# Mutations at the interface of an antibody Fv with a RelE/ParE family toxin

The target was a type II toxin-antitoxin system RelE/ParE family toxin from Candidatus Aeolococcaceae.

Target sequence (residues unprefixed): MRLLWSERALVDLGRAAEWSISQAEAVVNAMTWMAETGFSLGRHVAGAEDLYWPAPPLGVFYRVESETMHVLRVIDVRRRREPW

Starting Fv (heavy chain H: and light chain L:, each numbered sequentially): VH: EVQLQESGPGLVKPSQSLSLTCTVTGYSITGEGEWNWLRQLPGNKLEWMGYILSDGKAYYNPSLKRRISITRDTSKNQFFLQLNSVTTEDTATYYCARFNVIYPEEGAYWGQGTSVTVSS VL: DIQMTQTTSSLSASLGDRVTISCRASQDIFNNLNWYQQKPDGTVKLLIYYASTLQSGVPSRFSGSGSGTDYSLTISNLDQDDIATYFCQQGVVEPLTFGGGTKLEIK

All structures and outcomes described here were computed predictions, and none was confirmed by experiment.

## CDR-H3 and the light-chain loops

The first variant combined H:Y103W and L:Y50H. H:Tyr103 in CDR-H3 had rested against Val77 and Arg80 of the target, and L:Tyr50 in CDR-L2 against Pro56. The variant was predicted to associate about as readily as the starting design, which was retained. The histidine still met Pro56, while the tryptophan kept only Arg80. Elsewhere, H:Tyr51 lost a hydrogen bond to the His44 backbone and L:Phe30 lost Trp33. The larger ring offered no evident advantage in this pairing.

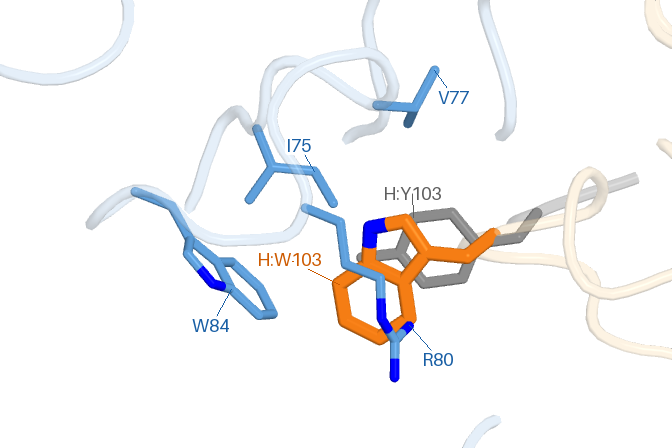
H:Y103W near Val77, Arg80 and Trp84, with the old side chain in gray, the new one in orange and target residues in blue. Here and below, any dashes link polar atoms that lie close in one sampled model; a bond that most other predictions lack is treated as absent in the text.

H:V101D was next paired with L:Q27W. H:Val101 had lain against Arg43 and Tyr52, whereas L:Gln27 in CDR-L1 had only grazed Trp33. The pair was computed to be strongly destabilizing for binding and was dropped. No reliable bound arrangement emerged. Burying a carboxylate in place of valine may have been costly even near an arginine, but the bulky tryptophan could also have contributed.

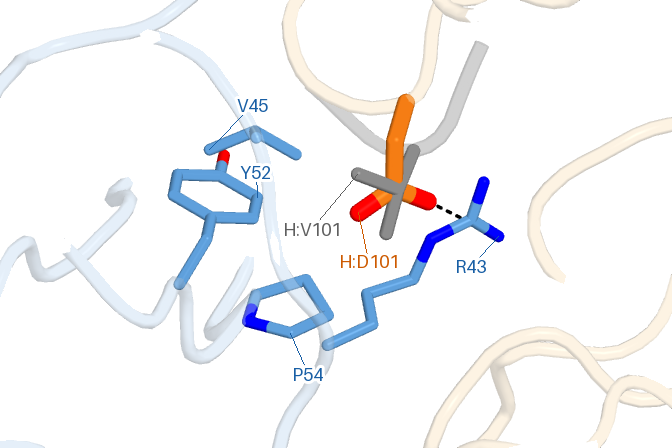
H:V101D with target residues Arg43, Val45, Tyr52 and Pro54.

L:V93T altered a CDR-L3 valine that had touched Ser40 and Leu41 in a target loop. The model indicated a stronger interface, and this variant became the best design so far. The threonine stayed against Leu41 and hydrogen-bonded to its backbone, while H:Glu34 gained packing against Arg43. Threonine has nearly the shape of valine, so it probably preserved the fit while supplying a hydroxyl to an accessible backbone group.

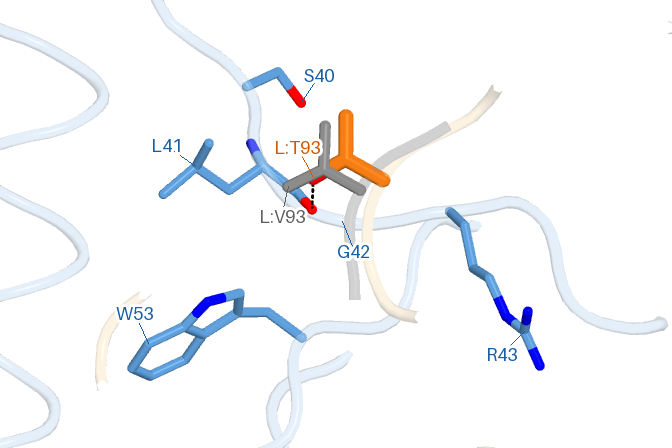
L:V93T beside target residues Ser40, Leu41, Gly42 and Arg43.

H:E106W and L:G91Q were then introduced together. H:Glu106 had formed a salt bridge with Arg80, and the backbone of L:Gly91 had hydrogen-bonded to Arg43. Grafting both onto the best design so far loosened its predicted grip, and neither was kept. The tryptophan lay against Arg81, Glu82 and Pro83, and the glutamine preserved the backbone bond. However, L:Val92 lost Trp53 and Pro54, and H:Glu34 lost its packing against Arg43. Either the missing salt bridge or crowding in CDR-L3 could have been responsible.

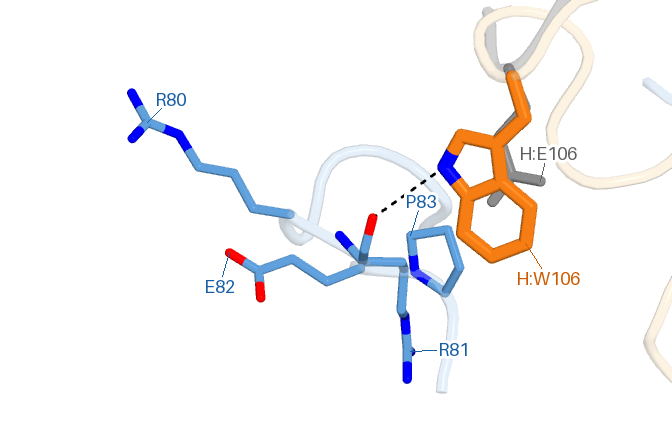
H:E106W with target residues Arg80, Arg81, Glu82 and Pro83.

L:Q27V replaced a glutamine that by now made only glancing contact with Phe39 and Leu41. With this mutation included, the Fv was expected to outbind the best design so far, and it was carried forward alongside L:V93T. The valine settled against Phe39, and L:Val92 gained contact with Gly42. A compact nonpolar side chain likely suited the phenyl ring better than a flexible amide did.

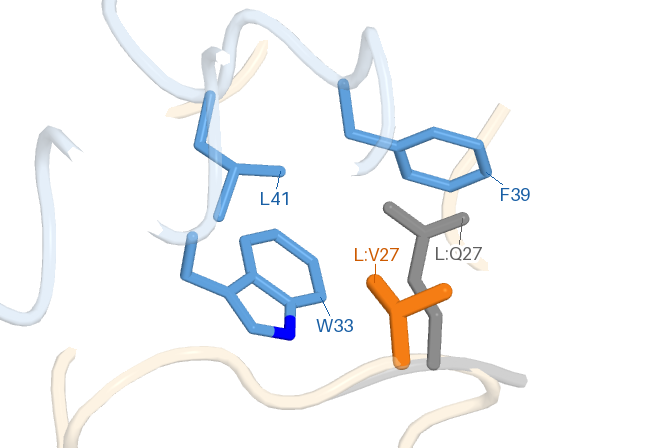
L:Q27V with target residues Trp33, Phe39 and Leu41.

The next variant carried H:I102N and L:L96P. H:Ile102 had leaned on Tyr52, and L:Leu96 had scarcely reached Arg43. Predicted binding was greatly diminished, and the pair was discarded. The Fv could not be placed on the target with confidence. Asparagine may have been too polar for the aromatic surface, or proline may have distorted CDR-L3; the two effects were not separated.

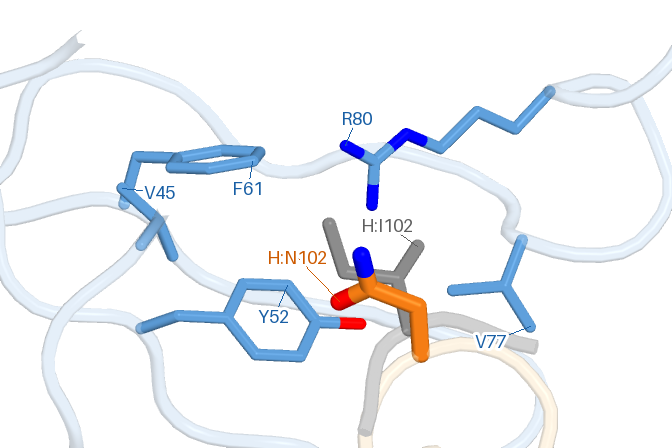
H:I102N among target residues Val45, Tyr52, Phe61 and Val77.

## The CDR2 and CDR1 loops

L:Y50L changed only the tyrosine that had covered Pro56. This variant was predicted to associate less readily than the best design so far, so the tyrosine stayed. Leucine still touched Pro56, but H:Tyr103 lost its packing against Arg81 and L:Val92 lost Gly42. Flat rings often stack well on proline, which could explain why leucine fell short whereas histidine had been tolerated in a double mutant.

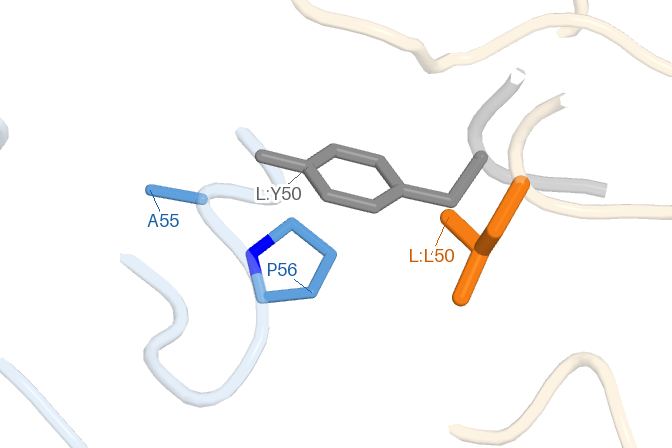
L:Y50L beside target residues Ala55 and Pro56.

H:Y59Q was combined with L:I29L. H:Tyr59 in CDR-H2 had rested against His44, while L:Ile29 had no persistent target contact. The change was computed to be roughly neutral for binding and was not adopted. The glutamine both touched His44 and hydrogen-bonded to it, and the leucine stayed out of steady contact. The new polar bond may have compensated for the lost ring.

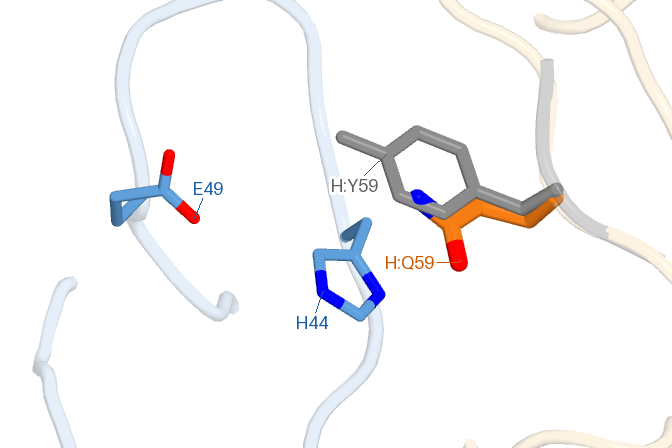
H:Y59Q with target residues His44 and Glu49.

H:G26D added a charged side chain at a CDR-H1 position that had not steadily engaged the target. In the model it left the interface about as strong as before, and the glycine was retained. The aspartate found no lasting partner either, presumably because it lay too far from the target.

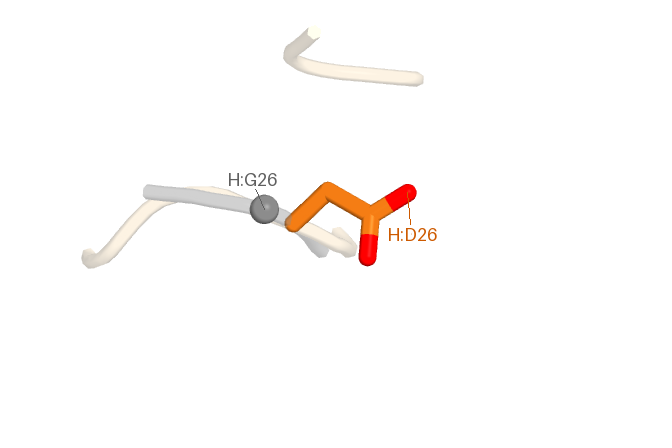
H:G26D, with no target residue near enough to be drawn.

H:E32Q and L:D28M each removed a negative charge. H:Glu32 in CDR-H1 had formed a salt bridge with Arg81, and L:Asp28 in CDR-L1 had brushed Trp33 and Leu41. Adding the pair improved the predicted grip on the target, making this the best design so far. The methionine lay against Trp33, although the glutamine had no steady partner and L:Val92 lost Gly42. Nonpolar contact with the indole was a plausible source of the gain, but this variant alone could not establish that.

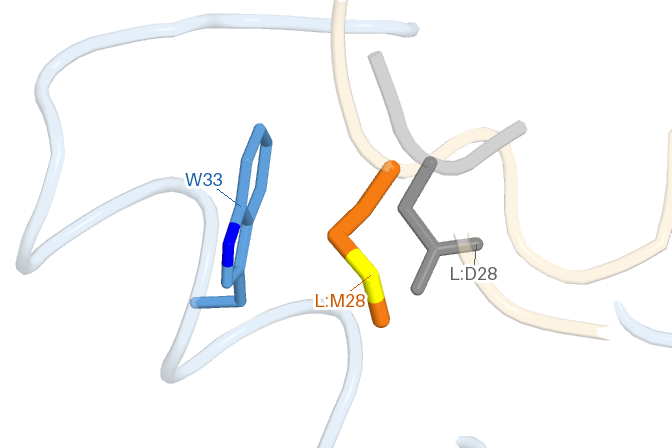
L:D28M beside target residue Trp33.

## Around Arg81, Trp33 and Leu41

H:Y103H replaced a tyrosine that now contacted Val77 and Arg81 and hydrogen-bonded to the Arg80 backbone. The resulting Fv was expected to track the best design so far closely and was not carried forward. The histidine kept Val77 and bonded to the backbones of both Arg80 and Arg81. H:Tyr27 gained a hydrogen bond to Arg81 and H:Ile102 reached Pro83, but H:Arg98 came close to Arg81. Repulsion between the two arginines may have offset the added contacts.

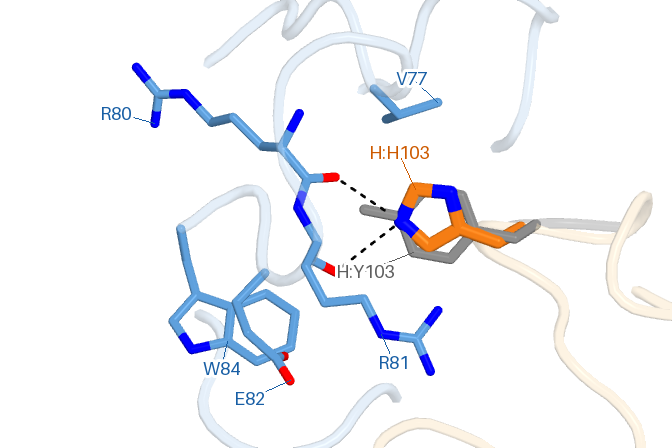
H:Y103H with target residues Val77, Arg80, Arg81 and Glu82.

H:Y59W was examined together with L:F30N. H:Tyr59 had touched His44, and L:Phe30 had nestled among Ala30, Trp33, Leu41 and Trp53 of the target. Modelled binding was sharply diminished, and both were rejected. The new tryptophan still met His44, but the asparagine kept only Trp53. L:Met28, L:Asn32 and L:Val92 also lost packing against Trp33, Trp53 and Arg43, respectively, despite some gains elsewhere. Removing the phenyl ring from its hydrophobic cluster seemed the likelier cause, though it was not tested alone.

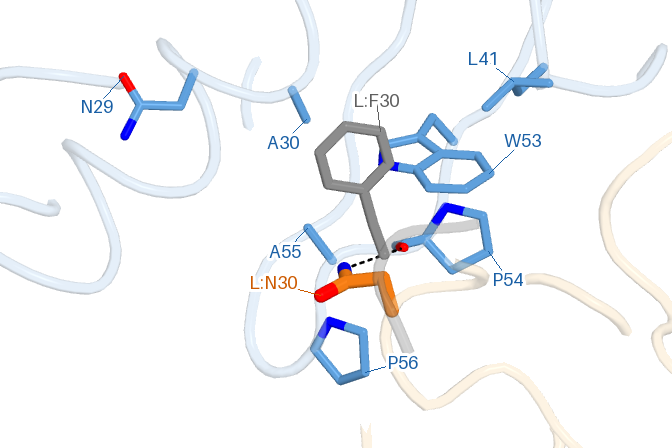
L:F30N with target residues Ala30, Leu41, Trp53 and Pro54.

L:T93L exchanged the threonine that had touched Leu41 and bonded to its backbone. The variant was predicted to associate far less readily than the best design so far, and threonine was kept. Leucine still contacted Leu41 but could not form the hydrogen bond, and packing was lost between L:Asn32 and Trp53 and between L:Val92 and Arg43. Given the earlier result with valine, the site appeared to reward a hydroxyl, and the extra bulk of leucine may also have displaced its neighbors.

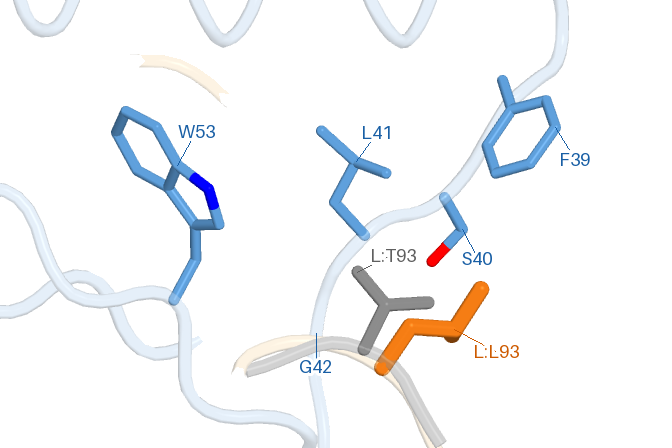
L:T93L with target residues Phe39, Ser40, Leu41 and Gly42.

H:Q32E restored the original glutamate in place of a glutamine that had no steady target contact. The reversion was computed to be about neutral for binding, so the glutamine remained. The salt bridge with Arg81 returned without evident benefit, perhaps because water competed for both charges. Since L:Met28 was present either way, the result pointed to L:D28M as the source of the earlier gain.

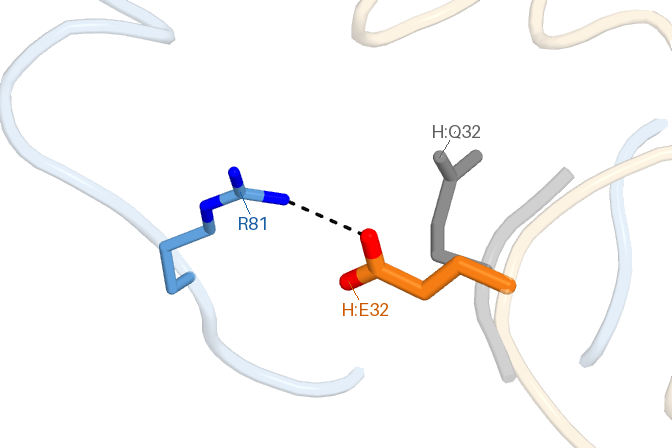
H:Q32E beside target residue Arg81.

H:Y103H was then combined with L:M28P. The tyrosine had engaged Val77, Arg81 and the Arg80 backbone, and the methionine had lain on Trp33. The model showed essentially unchanged interface strength, and the pair was not adopted. Proline maintained the Trp33 contact, while histidine touched Val77 and Arg81 and bonded to the Arg80 and Arg81 backbones. The additional H:Tyr27 and H:Ile102 contacts reappeared, as did the approach of H:Arg98 to Arg81, again suggesting a balance of gains and costs.

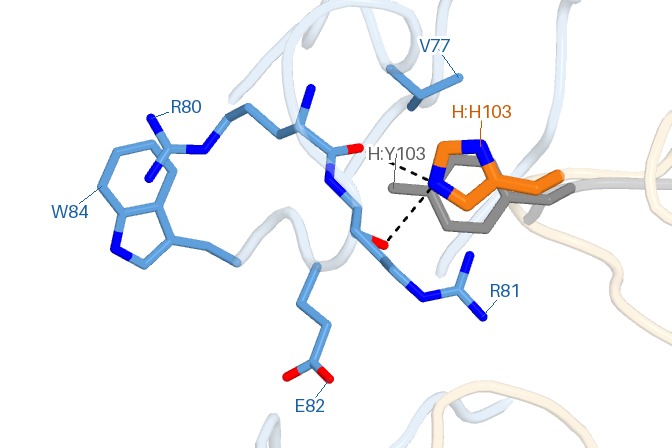
H:Y103H near target residues Val77, Arg80, Arg81 and Trp84.

H:Y103F and L:G91D altered that same tyrosine and the glycine whose backbone had bonded to Arg43. Placing both on the best design so far loosened its predicted grip, and they were set aside. Phenylalanine contacted Val77, Arg80 and Arg81 but lacked the hydrogen bond. The aspartate kept the backbone bond without forming a salt bridge to Arg43. L:Val92 traded packing against Arg43 for a backbone hydrogen bond, L:Leu96 gained contact with that arginine, and L:Asn32 lost Trp53. The missing hydroxyl or a poorly accommodated side chain at L:91 could each have explained the decline.

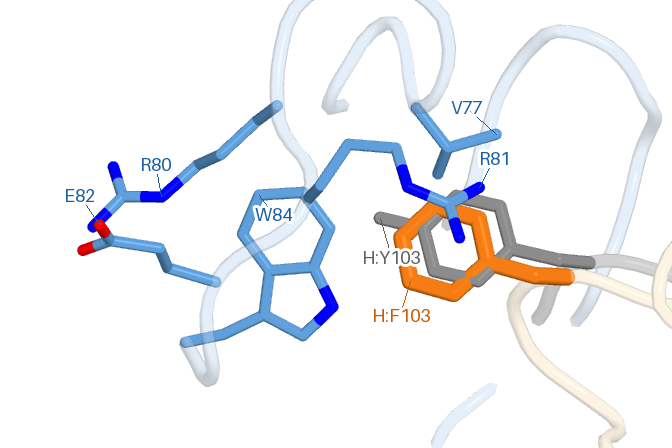
H:Y103F with target residues Val77, Arg80, Arg81 and Glu82.

L:M28P was also tested alone, replacing the methionine that had rested on Trp33. With proline included, predicted binding stayed close to that of the best design so far, and methionine was retained. Proline again met Trp33, and H:Tyr103 gained a hydrogen bond to the Glu82 backbone. Nonpolar character therefore seemed to matter more at L:28 than a particular shape.

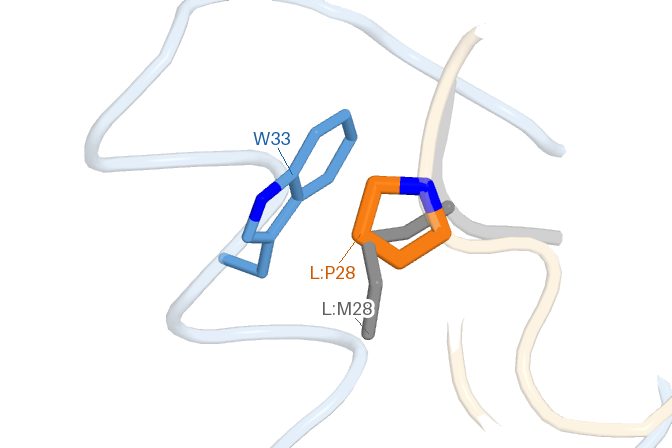
L:M28P beside target residue Trp33.

## The interface as a whole

The best design overall carried L:V93T, L:Q27V, L:D28M and H:E32Q. It was predicted to bind far better than the starting Fv, and its interface was modelled with confidence.

Final sequence: VH: EVQLQESGPGLVKPSQSLSLTCTVTGYSITGQGEWNWLRQLPGNKLEWMGYILSDGKAYYNPSLKRRISITRDTSKNQFFLQLNSVTTEDTATYYCARFNVIYPEEGAYWGQGTSVTVSS VL: DIQMTQTTSSLSASLGDRVTISCRASVMIFNNLNWYQQKPDGTVKLLIYYASTLQSGVPSRFSGSGSGTDYSLTISNLDQDDIATYFCQQGVTEPLTFGGGTKLEIK

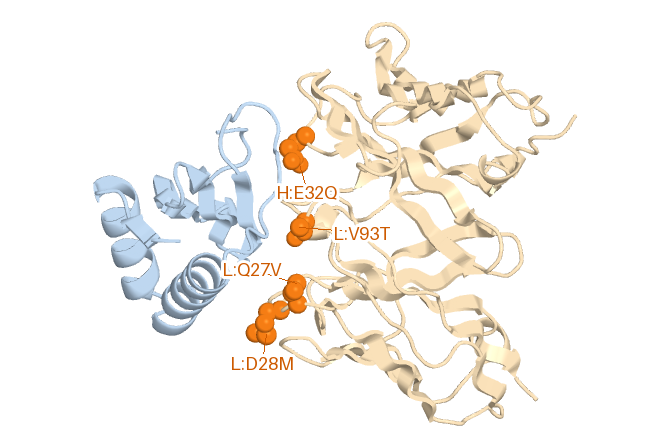
The final complex, with the target in pale blue, the Fv in pale orange and the side chains that differ from the start as orange spheres.

The modelled interface centered on Arg43, which formed a salt bridge with H:Glu34 and hydrogen bonds with H:Tyr51 and the L:Gly91 backbone. L:Glu94 bonded to His44, H:Leu53 covered His44 through Ala46, and H:Val101 and H:Ile102 lay against Tyr52. H:Lys57 paired with Glu49 and H:Glu105 with Arg81. Most of these positions were never varied, so their importance was inferred from the structure.

The predictions favored nonpolar CDR-L1 side chains against the target's aromatic residues: valine at L:27 for Phe39, methionine or proline at L:28 for Trp33, and probably phenylalanine at L:30 for the cluster around Trp53. They also favored a small hydrogen-bonding threonine at L:93 for the Leu41 backbone and an aromatic ring at L:50 for Pro56. Tyrosine and histidine served similarly at H:103, and a salt bridge from H:32 added little.

Leucine at L:93 or L:50 was disfavored on its own. With less certainty, because the mutations came in pairs, the predictions also argued against polar replacements for H:Val101, H:Ile102 or L:Phe30, against proline at L:96, and against giving up L:Gly91 or H:Glu106.